# Mutating a minibinder against an EthD domain-containing protein

A methionine projects from a helix of the target, an EthD domain-containing protein, into a site that also takes in a neighbouring strand and several arginines. An 88-residue helical minibinder was mutated against this site, with each candidate made from the best design so far, called the working design. All structures and binding effects described here came from computation, not measurement.

Target sequence: MRYDLTPATSEDPVTKIVWLLKKSDHLTTEEFQDWWLHSHAPHARKAPGLKRYVINFARQVDDLAGRPTTPCDWDGVAEQWFDDDEALNAAYSRPVSSDIRADTMAHVSRLERIIVREIDIEPIPDS

Starting binder: GGYYDFLLKLLPPAVQGNQKRAFEEGNYEMIVEALELMIDAMEKDPDPEALDALAKAAQDVLKNAPRPDDRKRAQDILDEIAEIRRRQ

The two are predicted to dock like this:
Amino acid sequence: MRYDLTPATSEDPVTKIVWLLKKSDHLTTEEFQDWWLHSHAPHARKAPGLKRYVINFARQVDDLAGRPTTPCDWDGVAEQWFDDDEALNAAYSRPVSSDIRADTMAHVSRLERIIVREIDIEPIPDS
Amino acid sequence: GGYYDFLLKLLPPAVQGNQKRAFEEGNYEMIVEALELMIDAMEKDPDPEALDALAKAAQDVLKNAPRPDDRKRAQDILDEIAEIRRRQ
Repeated sequence: MRYDLTPATSEDPVTKIVWLLKKSDHLTTEEFQDWWLHSHAPHARKAPGLKRYVINFARQVDDLAGRPTTPCDWDGVAEQWFDDDEALNAAYSRPVSSDIRADTMAHVSRLERIIVREIDIEPIPDS
Repeated sequence: GGYYDFLLKLLPPAVQGNQKRAFEEGNYEMIVEALELMIDAMEKDPDPEALDALAKAAQDVLKNAPRPDDRKRAQDILDEIAEIRRRQ
């Protein structure tokens, strides 16, 4: 149904930044996810030149193909796409209000980022 | 060193726990976020002791952060401190 709509995200201008976030210790996972969706994302989505923004909340599965899983140290991953490195730099060069920055720093205890070159590998369809 | 302890006390109480850990563990992304927050405050109300501590922290990031982006942000902070000092 959607194979023609497979995101051009990996074949179009593909400057992408990936953020890994760990919640503050005294937040529950529920409080952290609610903050991200309802307080932080409304500000973050306004970044100029931002073409796509995806939030990935970490979740635990008890078992993966018969193997027990361990808890992930990260609580979520943000993905943000821009047309090119110039657009990314422009978006991240704009001042962020001190209130928004402090709010993020109060809800996130650890933050890491990766600027990536995304390569979309089409899966082989089931036979 | 002692400049991180000084800076920690200047940060809003709500972020101090996270930032204490970041300073102790060398989480340079979180360290730079804190320095950028504090340099914004120094733009409007400069404090020489705070600027000295900020400069030392930014120099630590510039020297020790493994990622070029963190080092560039630290250099930008040092340049801003120099500009603030020239205006006084």

In the starting model, binder helices 2 and 3 lay against target Met105. Acidic residues on helix 3 paired with target Arg101 and Arg113, and the binder's helix 5 and the loop before it also reached Arg113.

1. Ala14Asn changed a helix 2 residue that only grazed target Ala106. For this binder, the mutation was predicted to be binding-neutral, and it was not kept. Asparagine made equally slight contact, apparently finding no partner for its amide.

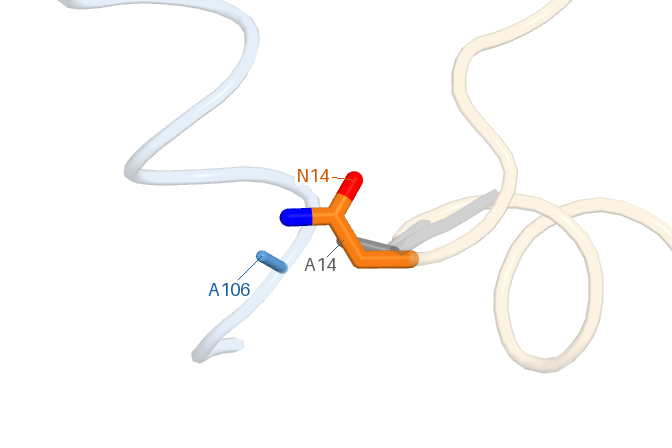
Ala14Asn beside target Ala106, with the old side chain in gray, the new one in orange and target residues in blue. These views use one predicted model apiece and draw its polar contacts as dashes; only those that persist from model to model count as bonds in the text.

2. Arg67Gln replaced a loop arginine that formed a salt bridge with target Glu112 and hydrogen-bonded to the backbone of target Arg113, close to that residue's positive charge. The modelled binder was neither tighter nor looser, so arginine stayed. Glutamine simply rested against Arg113, and the loss of an attraction may have been offset by the loss of a repulsion.

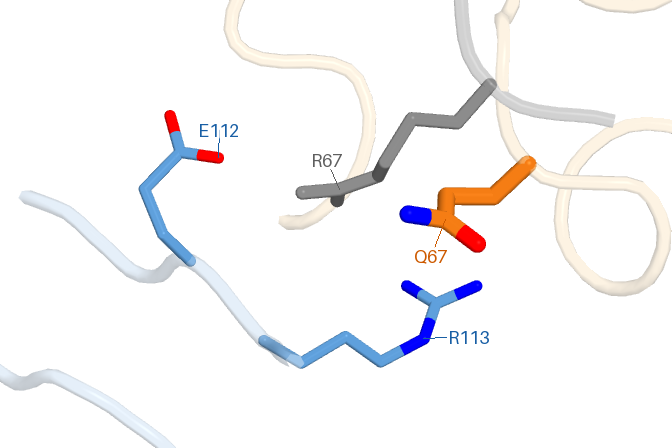
Arg67Gln with target Glu112 and Arg113.

3. Glu36Leu, in helix 3, removed a salt bridge to target Arg101. This variant was expected to bind more tightly, and it became the working design. Leucine packed against Arg101, while binder Gln19 left target Met105. An arginine offers a hydrocarbon stem as well as a charge, and with binder Glu33 already supplying an acid, covering that stem was probably worth more.

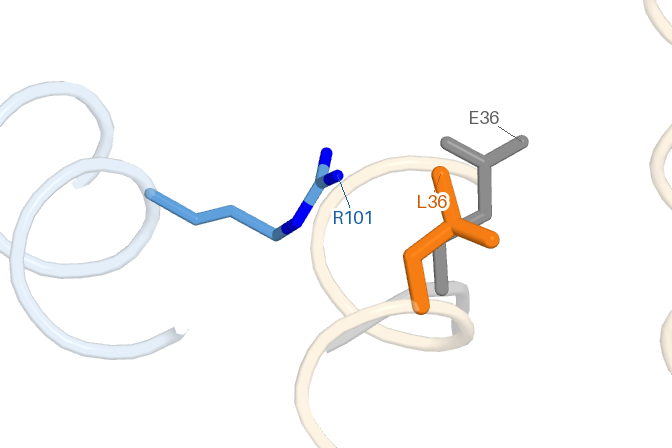
Glu36Leu with target Arg101.

4. Glu29Leu altered a helix 3 residue that lay against target Trp19, Leu111 and Arg113 and paired with the arginine's charge. According to the prediction, the binder held the target no better or worse, and glutamate remained. Leucine touched target Leu111 and Glu112, so nonpolar packing may have roughly repaid the lost salt bridge.

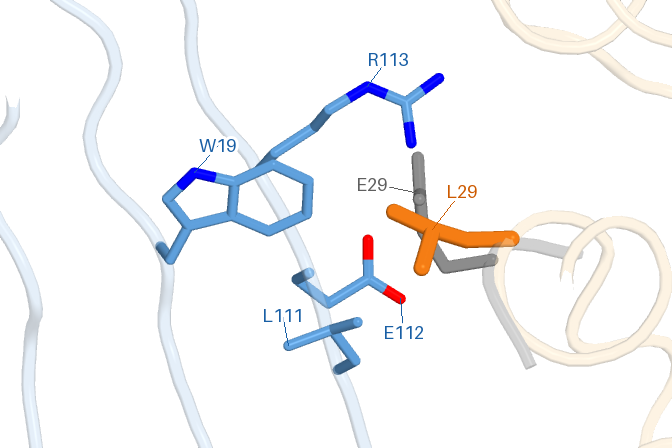
Glu29Leu with target Trp19, Leu111, Glu112 and Arg113.

5. Leu37Tyr enlarged a helix 3 residue facing Ser98, Arg101, Ala102 and Met105 on the target helix. It was predicted to help binding and was carried forward. Tyrosine kept these neighbours except Arg101, while binder Gln19 regained Met105 and binder Met30 reached target Met105 and Val108. The benefit may have come from this closer fit around the target methionine.

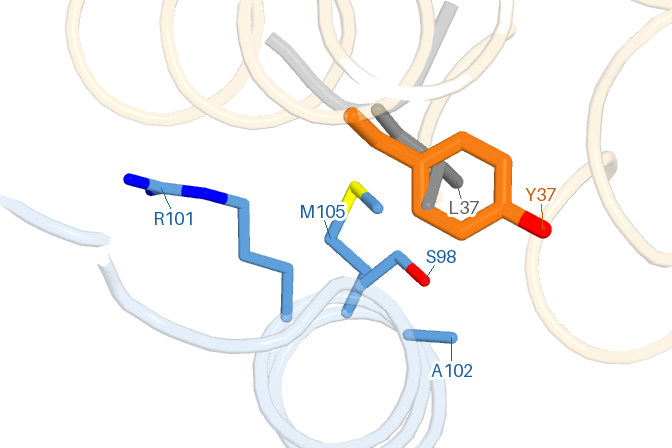
Leu37Tyr with target Ser98, Arg101, Ala102 and Met105.

6. Asn18Trp replaced a helix 2 residue that hydrogen-bonded to target Ser24 and to the target backbone at Met105 and Val108, and also touched target Ser109. The modelled binder was far looser than the working design and was set aside. Tryptophan leaned on Met105 and Val108 but made none of those bonds, and binder Val15 and Met30 lost packing. The ring was probably too bulky for a polar niche that suited a small amide.

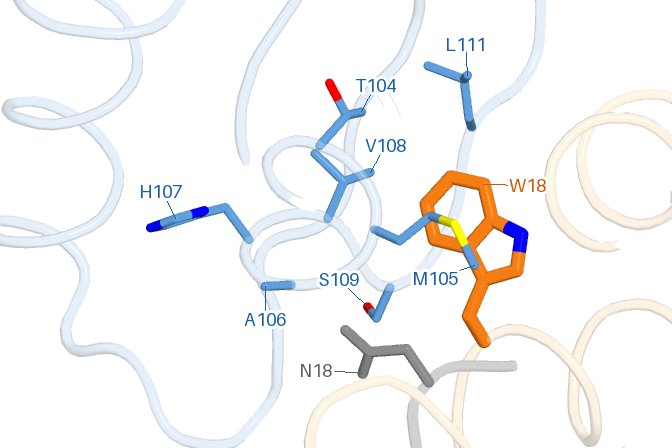
Asn18Trp with nearby target residues, including Met105, Val108 and Ser109.

7. Gln19Ala, Tyr37Leu and Arg67Lys came together. Gln19, in helix 2, had touched target Met105; Tyr37 had covered target Ser98, Ala102 and Met105; and Arg67 had engaged target Glu112 and the Arg113 backbone. The variant was expected to bind more tightly, and all three mutations were adopted. Ala19 scarcely reached Met105, Leu37 traded Ser98 for target Arg101, and Lys67 kept the Glu112 salt bridge without crowding the charge of Arg113. Binder Ala34 also met Met105, and binder Ile39 met target Arg94. Reduced repulsion or a better-seated helix 3 could explain the gain, but no single mutation could be credited, including the return to leucine.

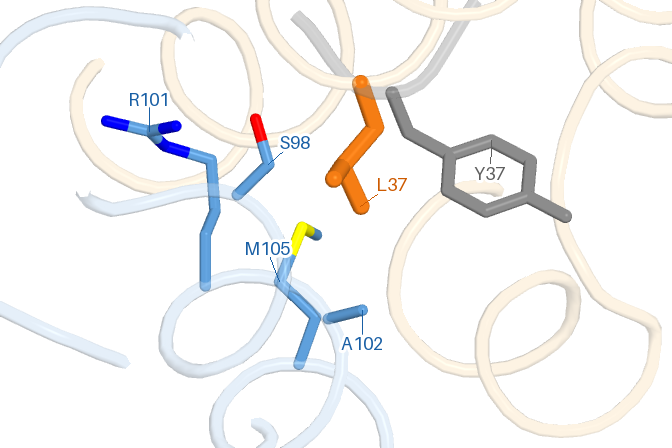
Tyr37Leu with target Ser98, Arg101, Ala102 and Met105.

8. Met30Leu and Leu37Met, in helix 3, were combined with Asp69Gly in helix 5. Met30 had spanned target Met105 and the strand from Ser109 to Leu111, Leu37 had touched target Arg101, Ala102 and Met105, and Asp69 had paired with target Arg113. The prediction made this binder worse at holding the target, and it was dropped. Leu30 kept the same neighbours, but Met37 lost Met105 and Gly69 lost the salt bridge, although binder Asp70 formed one instead. Either loss could have contributed, as could glycine's tendency to loosen a helix.

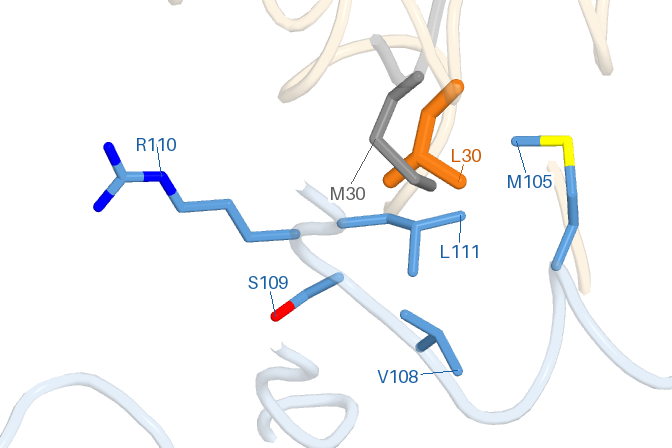
Met30Leu with target Met105 and Val108 through Leu111.

9. Glu29Asp shortened the acid that lay against target Leu111 and formed a salt bridge with target Arg113. It helped predicted binding and entered the working design. Aspartate gave up the salt bridge, packed against target Glu112 and hydrogen-bonded to the Arg113 backbone, while binder Asn27 bonded to the Leu111 backbone. The shorter side chain seemed to let this corner of the binder fasten onto the main chain of the target strand.

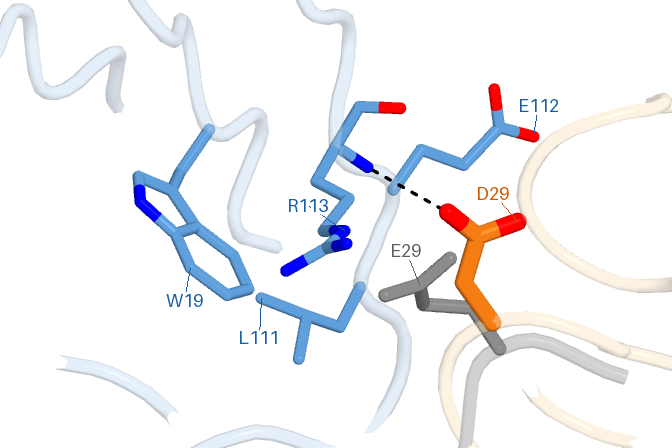
Glu29Asp with target Trp19, Leu111, Glu112 and Arg113.

10. Val15Ile, Met30Tyr and Leu37Gln changed residues surrounding target Met105. On the target, Val15 of helix 2 had also touched Ala102 and Ala106, Met30 had touched Leu111, and Leu37 had touched Arg101 and Ala102. The candidate was computed to be a much looser binder and was discarded. Ile15 kept its neighbours, Tyr30 bonded to the Met105 backbone, and Gln37 left Met105 while bonding to Arg101 and the backbone of target Ser98. The new bonds may not have repaid the cost of burying polar groups, though the mutations' effects could not be separated.

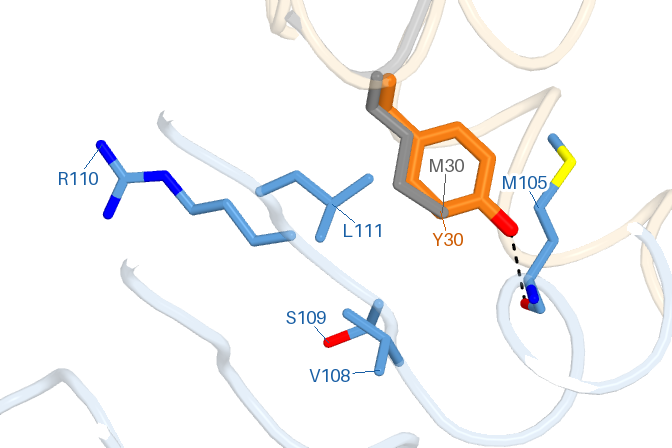
Met30Tyr with target Met105 and Val108 through Leu111.

11. Asn18His exchanged the amide that linked target Ser24 with the target backbone at Met105 and Val108. This variant was expected to bind far more weakly, so asparagine stayed. Histidine kept the bonds to Ser24 and Met105 but missed Val108, and binder Asn27 and Asp29 lost their bonds to the target strand. Polarity alone seemed insufficient here without asparagine's particular size and geometry.

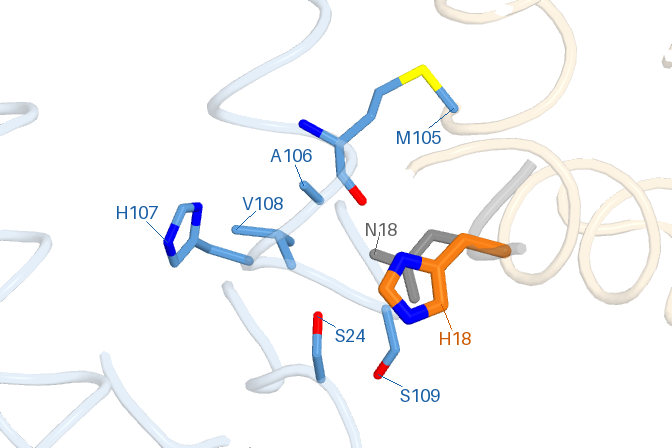
Asn18His with target Ser24 and Met105 through Ser109.

12. Glu43Asp shortened a helix 3 residue that by now formed a salt bridge with Arg94, in a target loop. The predicted hold on the target was about the same, and glutamate was retained. Aspartate preserved the salt bridge, suggesting that charge mattered more than reach opposite this flexible arginine.

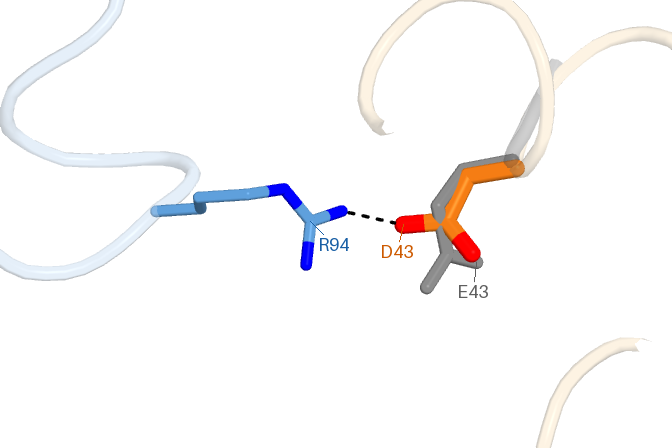
Glu43Asp with target Arg94.

13. Asn18His, Asp29Phe and Glu33Lys were made together. Asn18 had occupied its niche by target Ser24, Asp29 had bonded to the backbone of target Arg113, and Glu33, in helix 3, had paired with target Arg101 while touching target Met105 and Leu111. The combination was predicted to hinder binding severely and was not kept. His18 again missed target Val108, Phe29 traded its backbone bond for packing against target Trp19, Leu111 and Arg113, and Lys33 retained only Met105. Histidine alone had already been very costly, so the share of the other mutations was unclear.

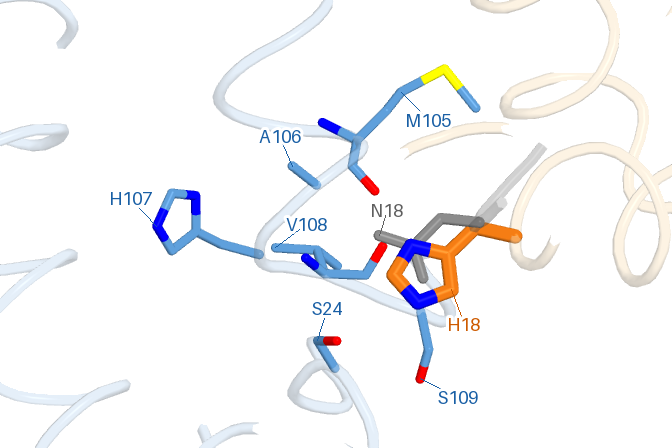
Asn18His with target Ser24 and the stretch from Met105 to Ser109.

14. Ala14Val added branching to the residue that just brushed target Ala106. The modelled binder was far looser, and alanine stayed. Valine did pack against Ala106, but binder Asn18, Arg21 and Glu33 lost packing against target Val108, Ser109 and Arg101, respectively. Since asparagine had been tolerated, size alone was an unlikely cause. Branching next to the backbone may have disturbed helix 2, though the contacts did not fully explain so large an effect.

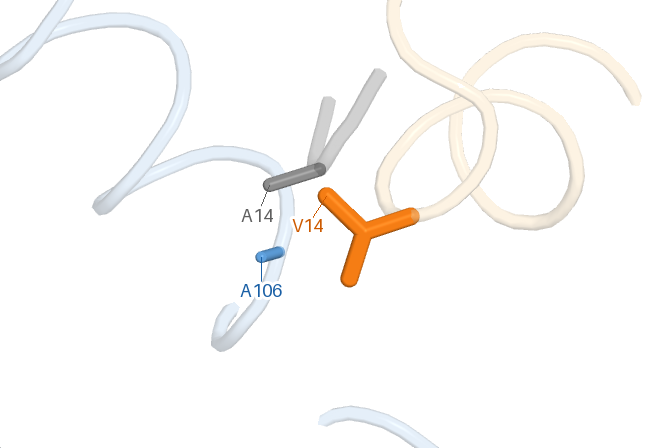
Ala14Val with target Ala106.

15. Glu43Lys reversed a charge that paired with target Arg94. The variant was expected to bind much more weakly than the working design and was rejected. Lysine found no lasting partner, and contacts slipped as far away as binder Asn18 and Arg21. Together with the tolerated aspartate, this pointed to a need for negative charge here, or at least for avoiding positive charge.

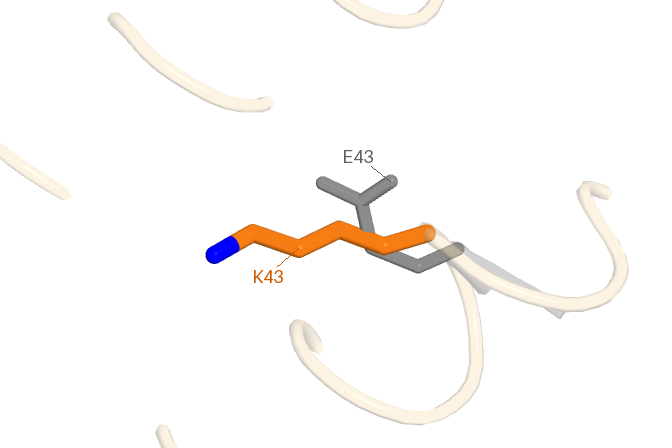
Glu43Lys, with the old binder laid onto the new pose.

16. Ala34Gly removed a helix 3 methyl group that rested on target Met105. According to the prediction, the binder was no better or worse at holding the target, and alanine was retained. Glycine hardly reached Met105 and the other contacts held, so the methyl group probably contributed little.

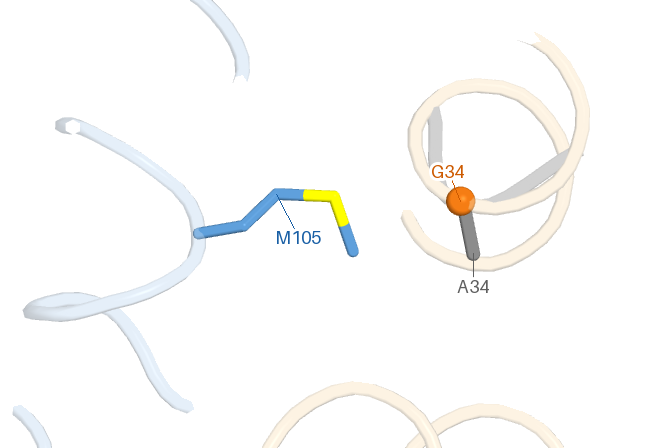
Ala34Gly with target Met105.

17. Glu80Arg replaced a helix 5 acid that also formed a salt bridge with target Arg94. It greatly hindered computed binding and was not adopted. The new arginine made no stable target contact, and binder Met30 came away from target Met105. Turning attraction into repulsion near Arg94 plausibly shifted the whole binder.

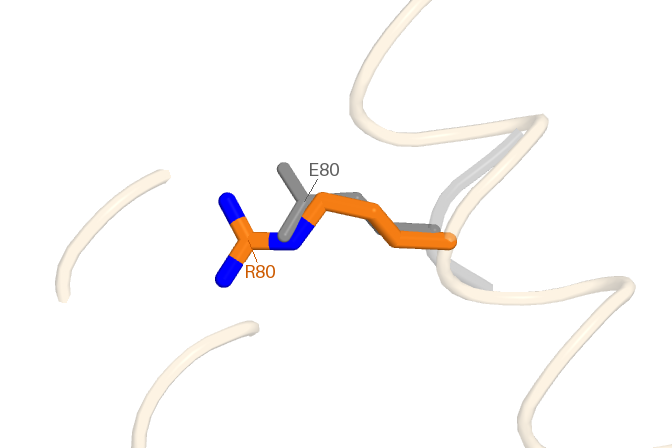
Glu80Arg, with the old binder superimposed on the new pose.

18. Glu33Asn shortened and neutralised the residue that paired with target Arg101 and lay across target Met105 and Leu111. The predicted binder was far looser, so glutamate stayed. Asparagine hydrogen-bonded to Arg101 and still touched Met105, but no longer reached Leu111. Both charge and length may have mattered, as the mutation changed them together.

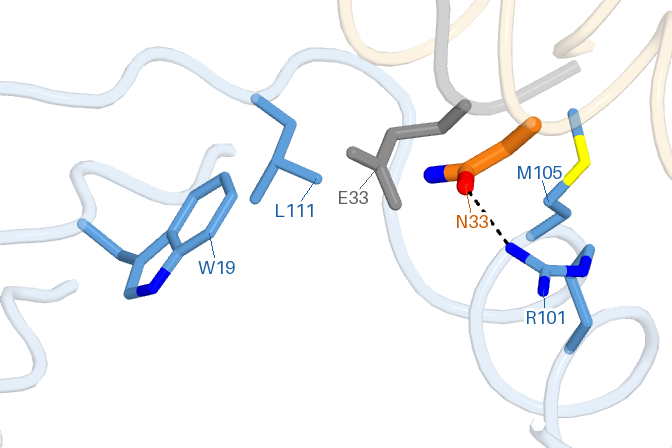
Glu33Asn with target Trp19, Arg101, Met105 and Leu111.

The best design overall was candidate 9, which differed from the start by Gln19Ala, Glu29Asp, Glu36Leu and Arg67Lys. It was predicted to bind far better than the starting binder, and its interface was modelled with confidence.

Final binder: GGYYDFLLKLLPPAVQGNAKRAFEEGNYDMIVEALLLMIDAMEKDPDPEALDALAKAAQDVLKNAPKPDDRKRAQDILDEIAEIRRRQ

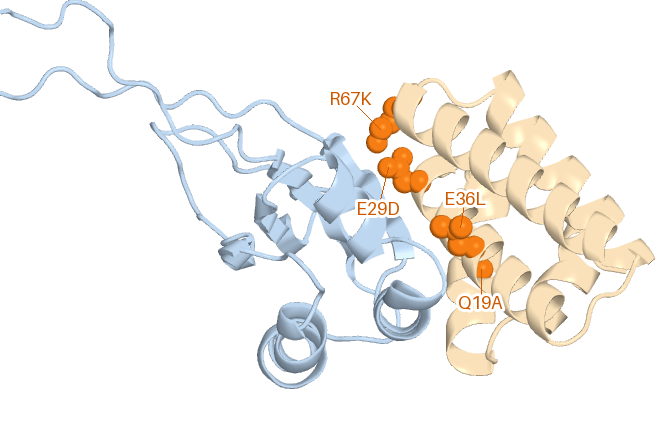
The final complex, with the target in pale blue, the binder in pale orange and the side chains that differ from the start as orange spheres.

The predictions favored a binder that surrounded target Met105 with nonpolar side chains, here Val15, Met30 and Leu37, and laid Leu36 against target Arg101. Tyrosine also served at binder position 37 in an earlier setting. Around this patch, they favored short polar residues that could bond to the target backbone: asparagine at binder position 18 and aspartate at 29.

They also favored acids facing the target's arginines, with binder Glu33 at Arg101 and binder Glu43 and Glu80 at Arg94, where aspartate did about as well at position 43. Binder Lys67 and Asp69 finished beside target Arg113, but support for them came only from combined mutations. The changes most clearly disfavored in the binder were rings at position 18, valine at 14, a short neutral amide at 33, and positive charge at 43 or 80.